Side-chain changes in a nanobody against a bacterial repressor

The target, a transcriptional repressor from a Planctomycetota bacterium: MHPQFGPPSSKCVRDCKRIRSDLESPVMRKTRQREAILAVLSGERRPLTPTEIVGLADQAVPGINLATVYRNLKLLAETGQVISVECFGQTARYEVAGLDHHHHFLCEDCDRLFDLPGCVEDFESIAPRGFEVRRHHVQLAGRCDECAAG

The starting nanobody: QVQLQESGGGLVQAGGSLRLSCAASGRTDIILRVGWFRKAPGKEREFVAAINLDNGKTYYADSVKGRFAFSRDNAKNTVYLQMNSLKPEDTAVYYCVASSLPLRRYSSEESYQYWGQGTQVTVSS

Here is the predicted structure of the unmutated complex.
Amino acid sequence: MHPQFGPPSSKCVRDCKRIRSDLESPVMRKTRQREAILAVLSGERRPLTPTEIVGLADQAVPGINLATVYRNLKLLAETGQVISVECFGQTARYEVAGLDHHHHFLCEDCDRLFDLPGCVEDFESIAPRGFEVRRHHVQLAGRCDECAAG
Amino acid sequence: QVQLQESGGGLVQAGGSLRLSCAASGRTDIILRVGWFRKAPGKEREFVAAINLDNGKTYYADSVKGRFAFSRDNAKNTVYLQMNSLKPEDTAVYYCVASSLPLRRYSSEESYQYWGQGTQVTVSS
């Protein structure tokens, strides 16, 4: 049962790994590049691959490269500002930390991974009597609205 | 930022094969997807094929599925389109395309920011 984590709580555990570590660097300067990466992640509101991030951030900071994106994602993950998401055995994606719990949807036509808001039904109702459900994950795949409309 | 150079076009008999190459230069680190469109005389430009460079997934127009196949050489920043069992209706100028932004639809021209100059493929009866 999900007393503290009931619907629509963030108790729905994602299959995707959460990565967090502390990084301390008092001389680490907030940069236009790091701000652009965070703005991309916040604005897209879905997990993005490093390649997707570099392409989007390049619009705000022309010339930002993939190595810079990787370096900043490592820092942001270590400081708890982003989390790494690995779904369907694919390349890790990144999203801002602190989002409510959510599941993921892969669009098979455009390869975007989307956050699904909310928690699905109580899984204890489908477990055998006496079983204790401690975590679950839901991964969906199909076509997103933009690709289905085409 | 990204330049695309096609090669490998030419004249071939129906039933024959050609391999198109698309070499990318410049900001190749921002390329998410590479694809091909073609323009035949009297027809609108149409989608042929695409590959997602992050995961290797390929997409083909129904008219070429089973006959055309992607491969790539990451060391050379080059993708190849192997075209087998060519038909006269495959005659067209083939354009390599690339996207640096997350795509909505792989088959839409608006999804691609970078376009090559085109290479002529002519399939004779």

The site spanned the target's helix around Thr51 to Gln59, the loop after it, an acidic stretch within Glu108 to Arg112, and the C-terminal end. Both chains are numbered sequentially, without an antibody scheme. All structures and binding effects were computed rather than measured. Each trial was compared with the parent, the best design up to that point.

With Leu103Tyr in the first trial, the nanobody's predicted engagement with the target was preserved. The CDR3 leucine had only grazed the target's Cys110 and Arg112, while the tyrosine hydrogen-bonded to Glu44. The new bond brought no clear benefit, and leucine stayed.

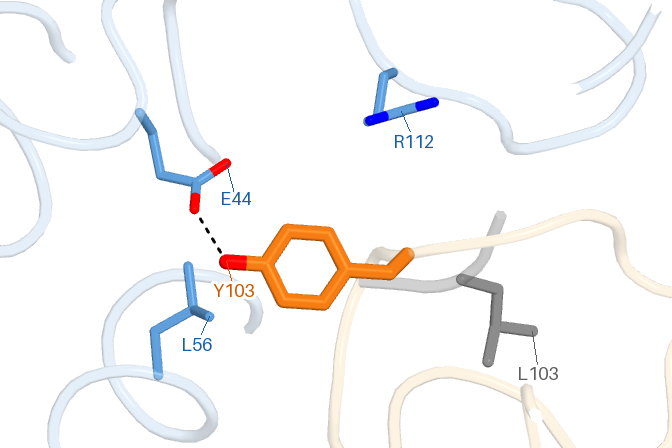
Leu103Tyr near the target's Glu44, Leu56 and Arg112, with the old side chain gray, the new one orange and target residues blue. Only one of the repeated predictions is pictured each time, with dashes for its possible hydrogen bonds; some don't hold up in repeat predictions, and the text doesn't count them.

Versus the parent, Val34Ile/Ser99Arg was predicted to bind better, and both substitutions were kept. Neither position, in CDR1 and CDR3 respectively, held a stable target contact before or after. Elsewhere, the nanobody's Tyr59 gained a hydrogen bond to the backbone of target Glu108, and its Pro102 left target Glu52. The effect may have been indirect, and neither substitution could be credited alone.

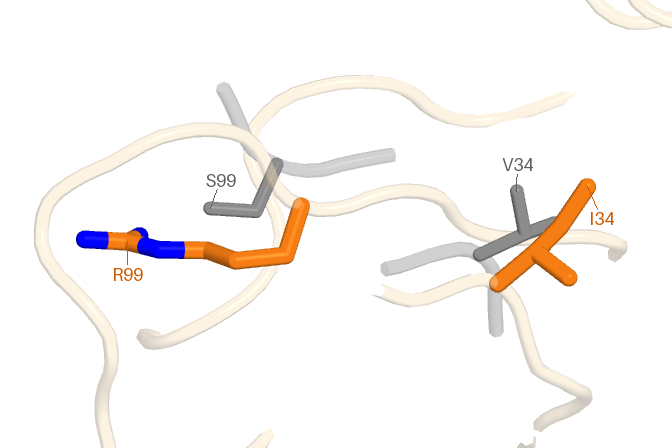
Val34Ile/Ser99Arg, with no target residue close enough to draw.

When Arg27Leu/Arg105Ala went in, predicted affinity fell sharply, and the complex could not be modelled reliably. In CDR1, Arg27 had formed a salt bridge with the target's Asp58 and a hydrogen bond to its Ile64 backbone, while Arg105 in CDR3 had rested against Cys147 and Gly150. Leucine cannot form a salt bridge and alanine has little reach, but their effects were not separable.

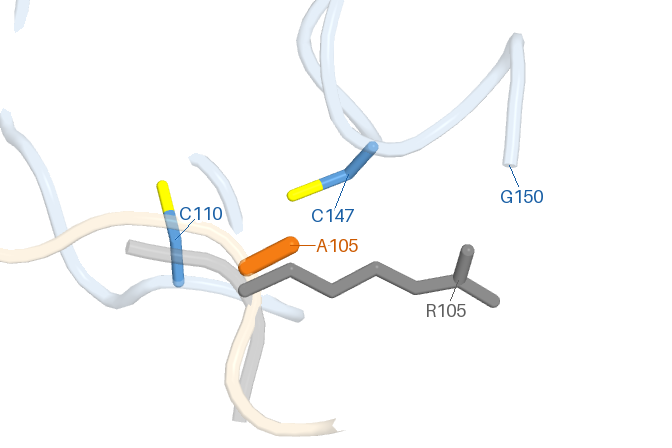
Arg105Ala beside the target's Cys110, Cys147 and Gly150.

As for Asp29Thr, the nanobody ended up with weaker predicted binding. The CDR1 aspartate had hydrogen-bonded to the backbone of target Leu66, whereas threonine merely brushed Thr51 and Val54. The nanobody's Arg27 also lost its bond to target Ile64, suggesting that the aspartate helped position this loop.

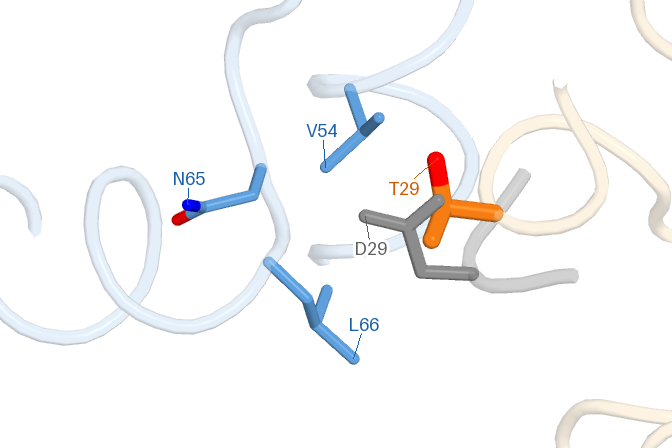
Asp29Thr beside the target's Val54, Asn65 and Leu66.

Tyr106Arg seemed to diminish predicted affinity greatly, leaving the binding mode uncertain. The CDR3 tyrosine had lain against the target's Asp109. Although arginine could pair with that acid in principle, the flat ring apparently mattered more than an opposite charge.

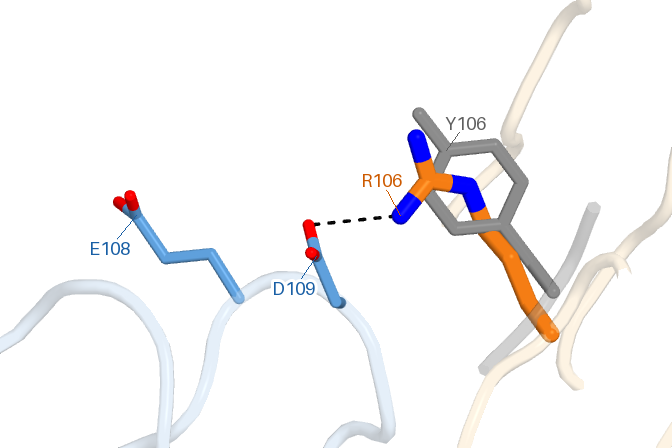
Tyr106Arg beside the target's Glu108 and Asp109.

With Arg104Leu/Arg105Val, modelled engagement was severely impaired, and no dependable complex emerged. The parent's Arg104 had formed a salt bridge with target Glu146, and its Arg105 had lain along Cys147 and Gly150. Shorter, nonpolar side chains probably suited this end of the target poorly, though either could have been responsible.

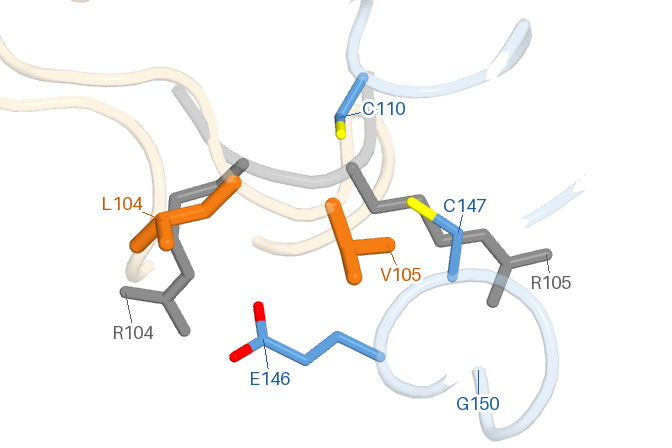
Arg104Leu/Arg105Val near the target's Cys110, Glu146, Cys147 and Gly150.

Against the parent, Arg33Ile/Arg105Leu bound worse in the prediction. Arg33 in CDR1 had made a salt bridge with target Asp111 and a hydrogen bond to the Cys110 backbone, and isoleucine replaced neither. Leu105 kept only faint contact with target Cys147 and Gly150. Either loss could have outweighed the return of the nanobody's Pro102 to target Glu52.

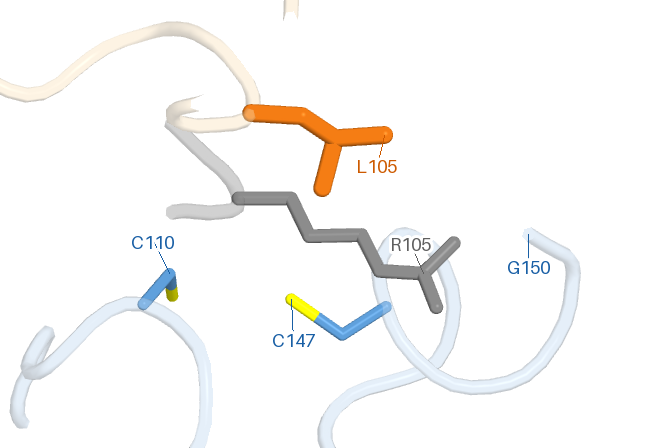
Arg105Leu beside the target's Cys110, Cys147 and Gly150.

When Tyr59Lys was introduced, predicted affinity held. The CDR2 tyrosine had hydrogen-bonded to the target's Glu108 backbone and Asp111. Lysine instead formed a salt bridge with Asp109, and the nanobody's Lys57 gained one with Asp111. This looked like an even trade, and the parent was retained.

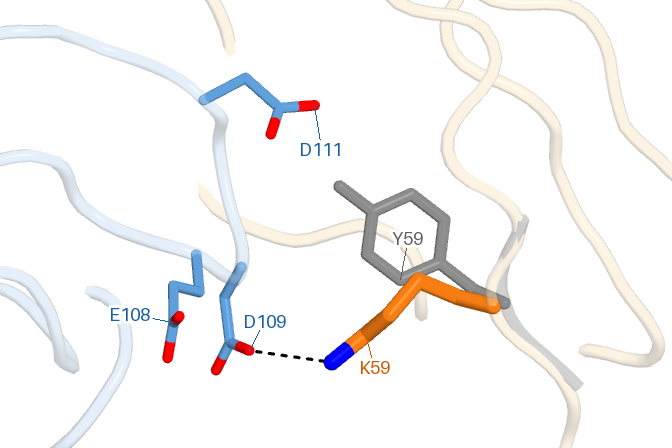
Tyr59Lys facing the target's Glu108, Asp109 and Asp111.

For Ile30Met, the model indicated better binding, and this design became the parent. The CDR1 isoleucine had just skimmed the target's Thr51 and Val54, but methionine settled against Val54, Gly55 and Asp58. Its longer, unbranched chain probably fitted the patch of helix that the small glycine left open.

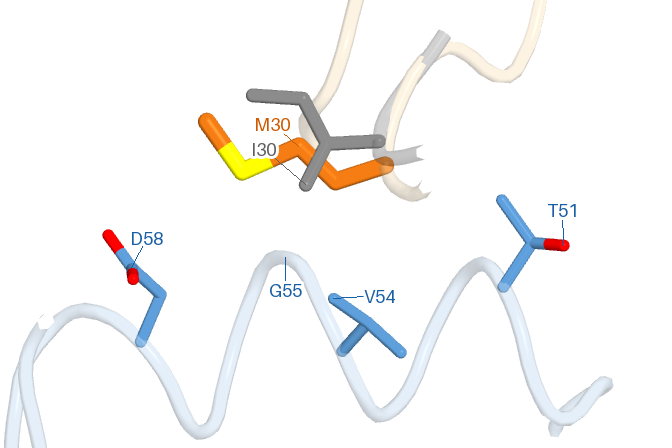
Ile30Met beside the target's Thr51, Val54, Gly55 and Asp58.

Arg105Ser appeared to leave predicted affinity intact. Serine gave up arginine's packing against target Cys147 and Gly150, only lightly touching Asp109 and Cys147. The nanobody's Leu103 also left target Cys110, but its Asp29 gained contact with Asn65, and its Pro102 with Glu52 and Arg112. Those gains may have compensated. Arginine stayed.

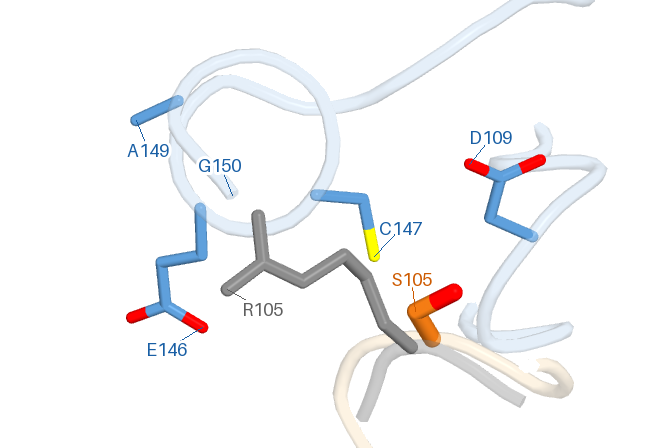
Arg105Ser near the target's Asp109, Glu146, Cys147, Ala149 and Gly150.

With Tyr59Asp, predicted engagement was impaired. Aspartate lost tyrosine's hydrogen bonds to target Glu108 and Asp111 and found no lasting partner. In CDR3, Leu103 and Arg104 also let go of target Cys110 and Glu146. Since lysine had been tolerated, a short, negative side chain was probably a poor match for this acidic stretch.

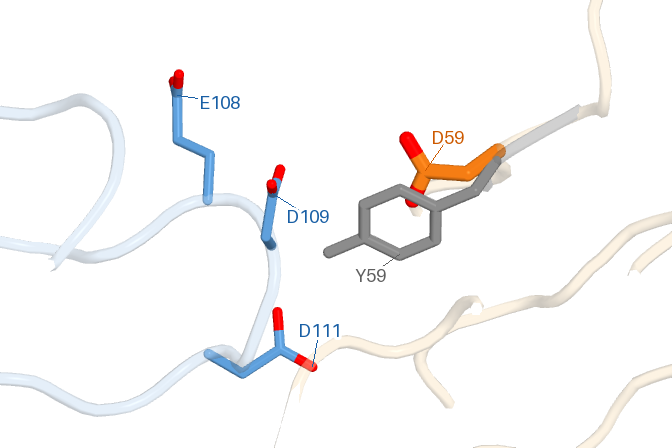
Tyr59Asp facing the target's Glu108, Asp109 and Asp111.

Relative to the parent, Pro102His/Arg104Ile was predicted to bind far worse, with no trustworthy placement on the target. Pro102 had sat against target Leu56, and Arg104 had paired with Glu146. The substitutions removed both a ring that restrains the CDR3 backbone and a positive charge, so the cause remained ambiguous.

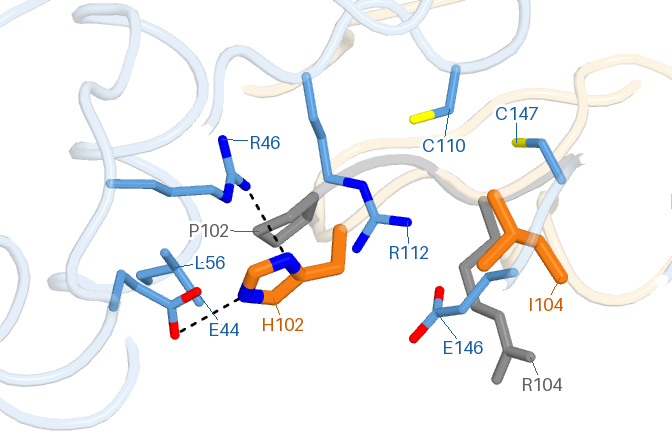
Pro102His/Arg104Ile among the target's Glu44, Arg46, Leu56, Cys110, Arg112, Glu146 and Cys147.

When Leu103Tyr was tried on the current parent, predicted affinity fell. By now leucine nestled against target Cys110 and Asp111, with its backbone hydrogen-bonded to Arg112. Tyrosine kept only packing against Arg112, while the nanobody's Met30 and Arg104 lost their links to target Gly55 and Glu146. This previously neutral substitution apparently became costly once leucine had contacts worth keeping.

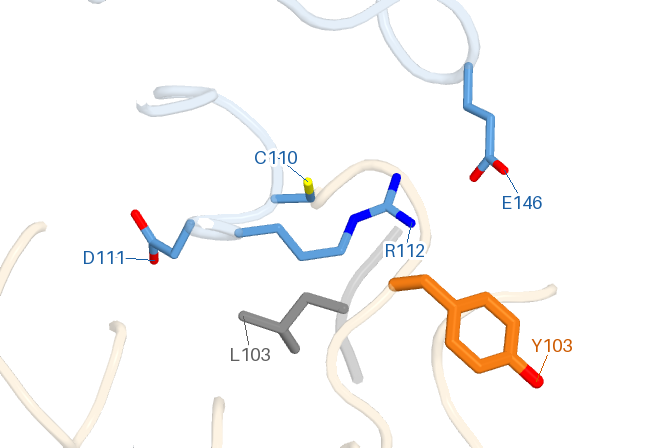
Leu103Tyr near the target's Cys110, Asp111, Arg112 and Glu146.

In the case of Tyr106Leu, the nanobody was expected to bind worse. Leucine scarcely reached target Asp109, where the ring had rested, and the nanobody's Tyr59 and Leu103 lost their contacts with the target's Glu108 backbone and Cys110. Together with the arginine result, this suggested that tyrosine's shape supported the surrounding interface.

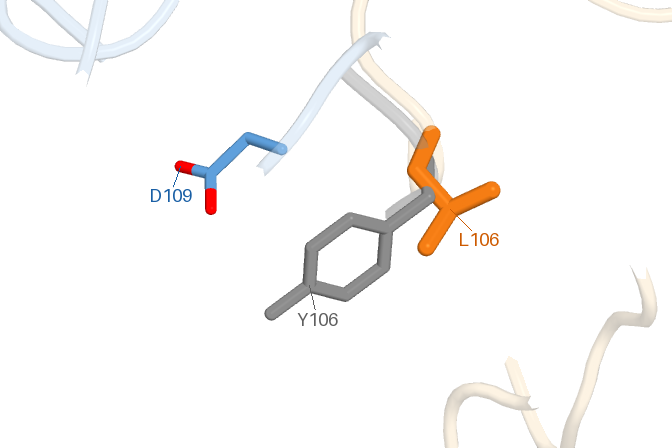
Tyr106Leu beside the target's Asp109.

Asn55Ser seemed to enhance predicted affinity and was carried forward. The CDR2 asparagine had hovered near target Gln90 and Asp111, whereas serine hydrogen-bonded to Asp111. The nanobody's Tyr59 switched from Asp111 to the target's Asp109 backbone, and its Lys57 lost a bond to the Glu108 backbone. The compact hydroxyl was probably better placed to meet the carboxylate.

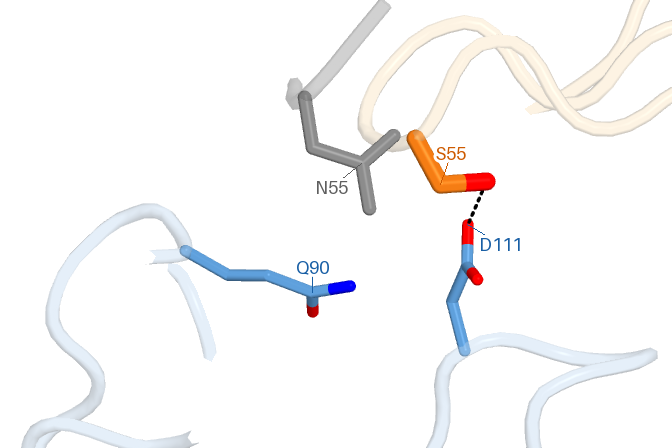
Asn55Ser beside the target's Gln90 and Asp111.

With Arg104Gly, computed engagement weakened. Arginine had packed against target Arg112 and Glu146 and formed a salt bridge with the latter. Glycine made only glancing contact with Cys110 and Glu146, and neighboring Leu103 lost its backbone bond to target Arg112. The arginine's contacts seemed worth the discomfort of sitting near Arg112's like charge.

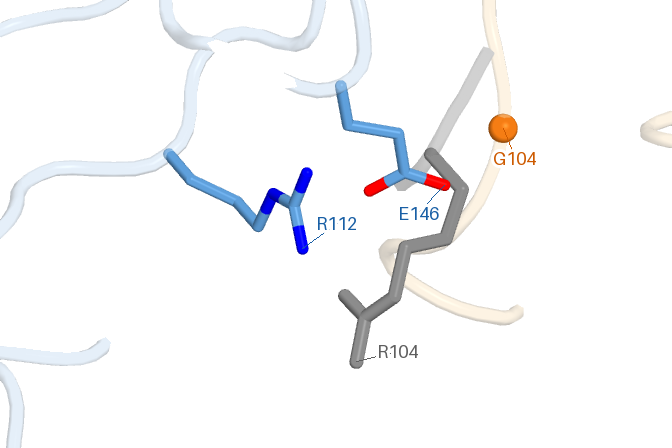
Arg104Gly near the target's Arg112 and Glu146.

Versus the parent, Lys57Asn bound better in the model and was kept. The CDR2 lysine had been in marginal contact with target Glu108 and Asp109, and asparagine was just as loosely associated with Glu108 and Asp111. The contacts did not explain the gain.

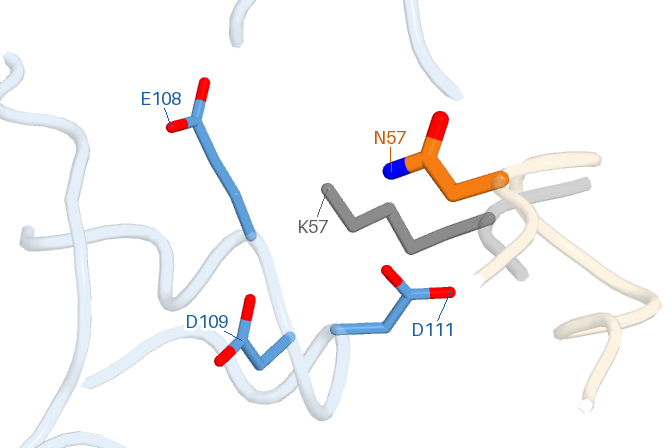
Lys57Asn near the target's Glu108, Asp109 and Asp111.

When Arg105Asn was put in, predicted affinity dropped. Arginine's packing against target Cys147 and Gly150 gave way to slight contact with those residues and Glu146. Serine had also lost that packing without penalty, so length alone was not the explanation. This time, no compensating contacts appeared.

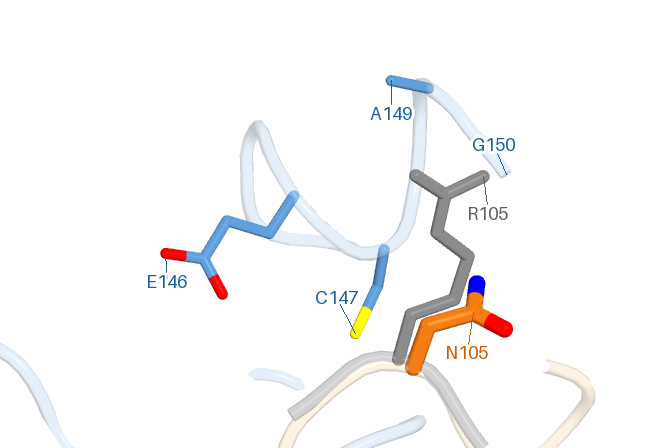
Arg105Asn near the target's Glu146, Cys147, Ala149 and Gly150.

The best design carried Ile30Met/Val34Ile/Asn55Ser/Lys57Asn/Ser99Arg and was predicted to bind far better than the starting nanobody, with a confidently modelled interface.

Its sequence: QVQLQESGGGLVQAGGSLRLSCAASGRTDMILRIGWFRKAPGKEREFVAAINLDSGNTYYADSVKGRFAFSRDNAKNTVYLQMNSLKPEDTAVYYCVARSLPLRRYSSEESYQYWGQGTQVTVSS

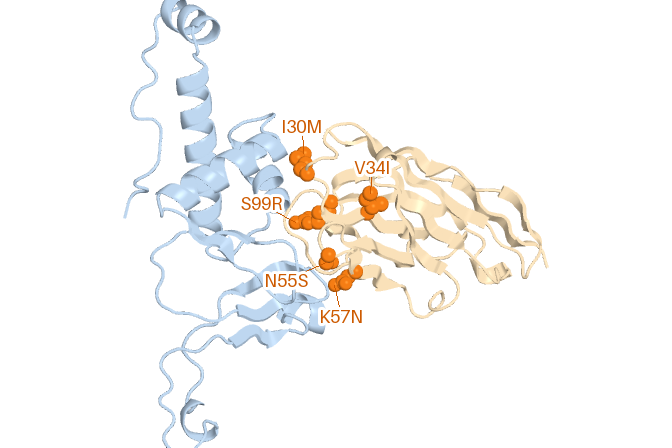
The final complex, with the target pale blue, the nanobody pale orange and side chains that differ from the start as orange spheres.

Along the target's helix and following loop, the predictions favored a flexible, nonpolar Met30 over Val54 and Gly55, and Asp29 bonding to the Leu66 backbone. The nanobody's Arg27, paired with target Asp58, and Pro102, against Leu56, also carried the interface, though neither was changed alone. Its Leu32 and Asp54 met target Thr51 but went untested.

At the acidic stretch, the predictions favored hydrogen-bond donors and a well-placed ring: Ser55 for target Asp111, Tyr59 and Arg33 for the nearby backbone, and Tyr106 against Asp109. Extra positive charge was no general solution, since neutral Asn57 outperformed lysine. In CDR3, they favored Leu103 against target Cys110, Arg104 paired with Glu146, and arginine or serine at 105, with the Ile34/Arg99 pair helping without stable contact. The changes to avoid were an acid at nanobody position 59, a bulky ring at 103, loss of the ring at 106, and removal of Arg104.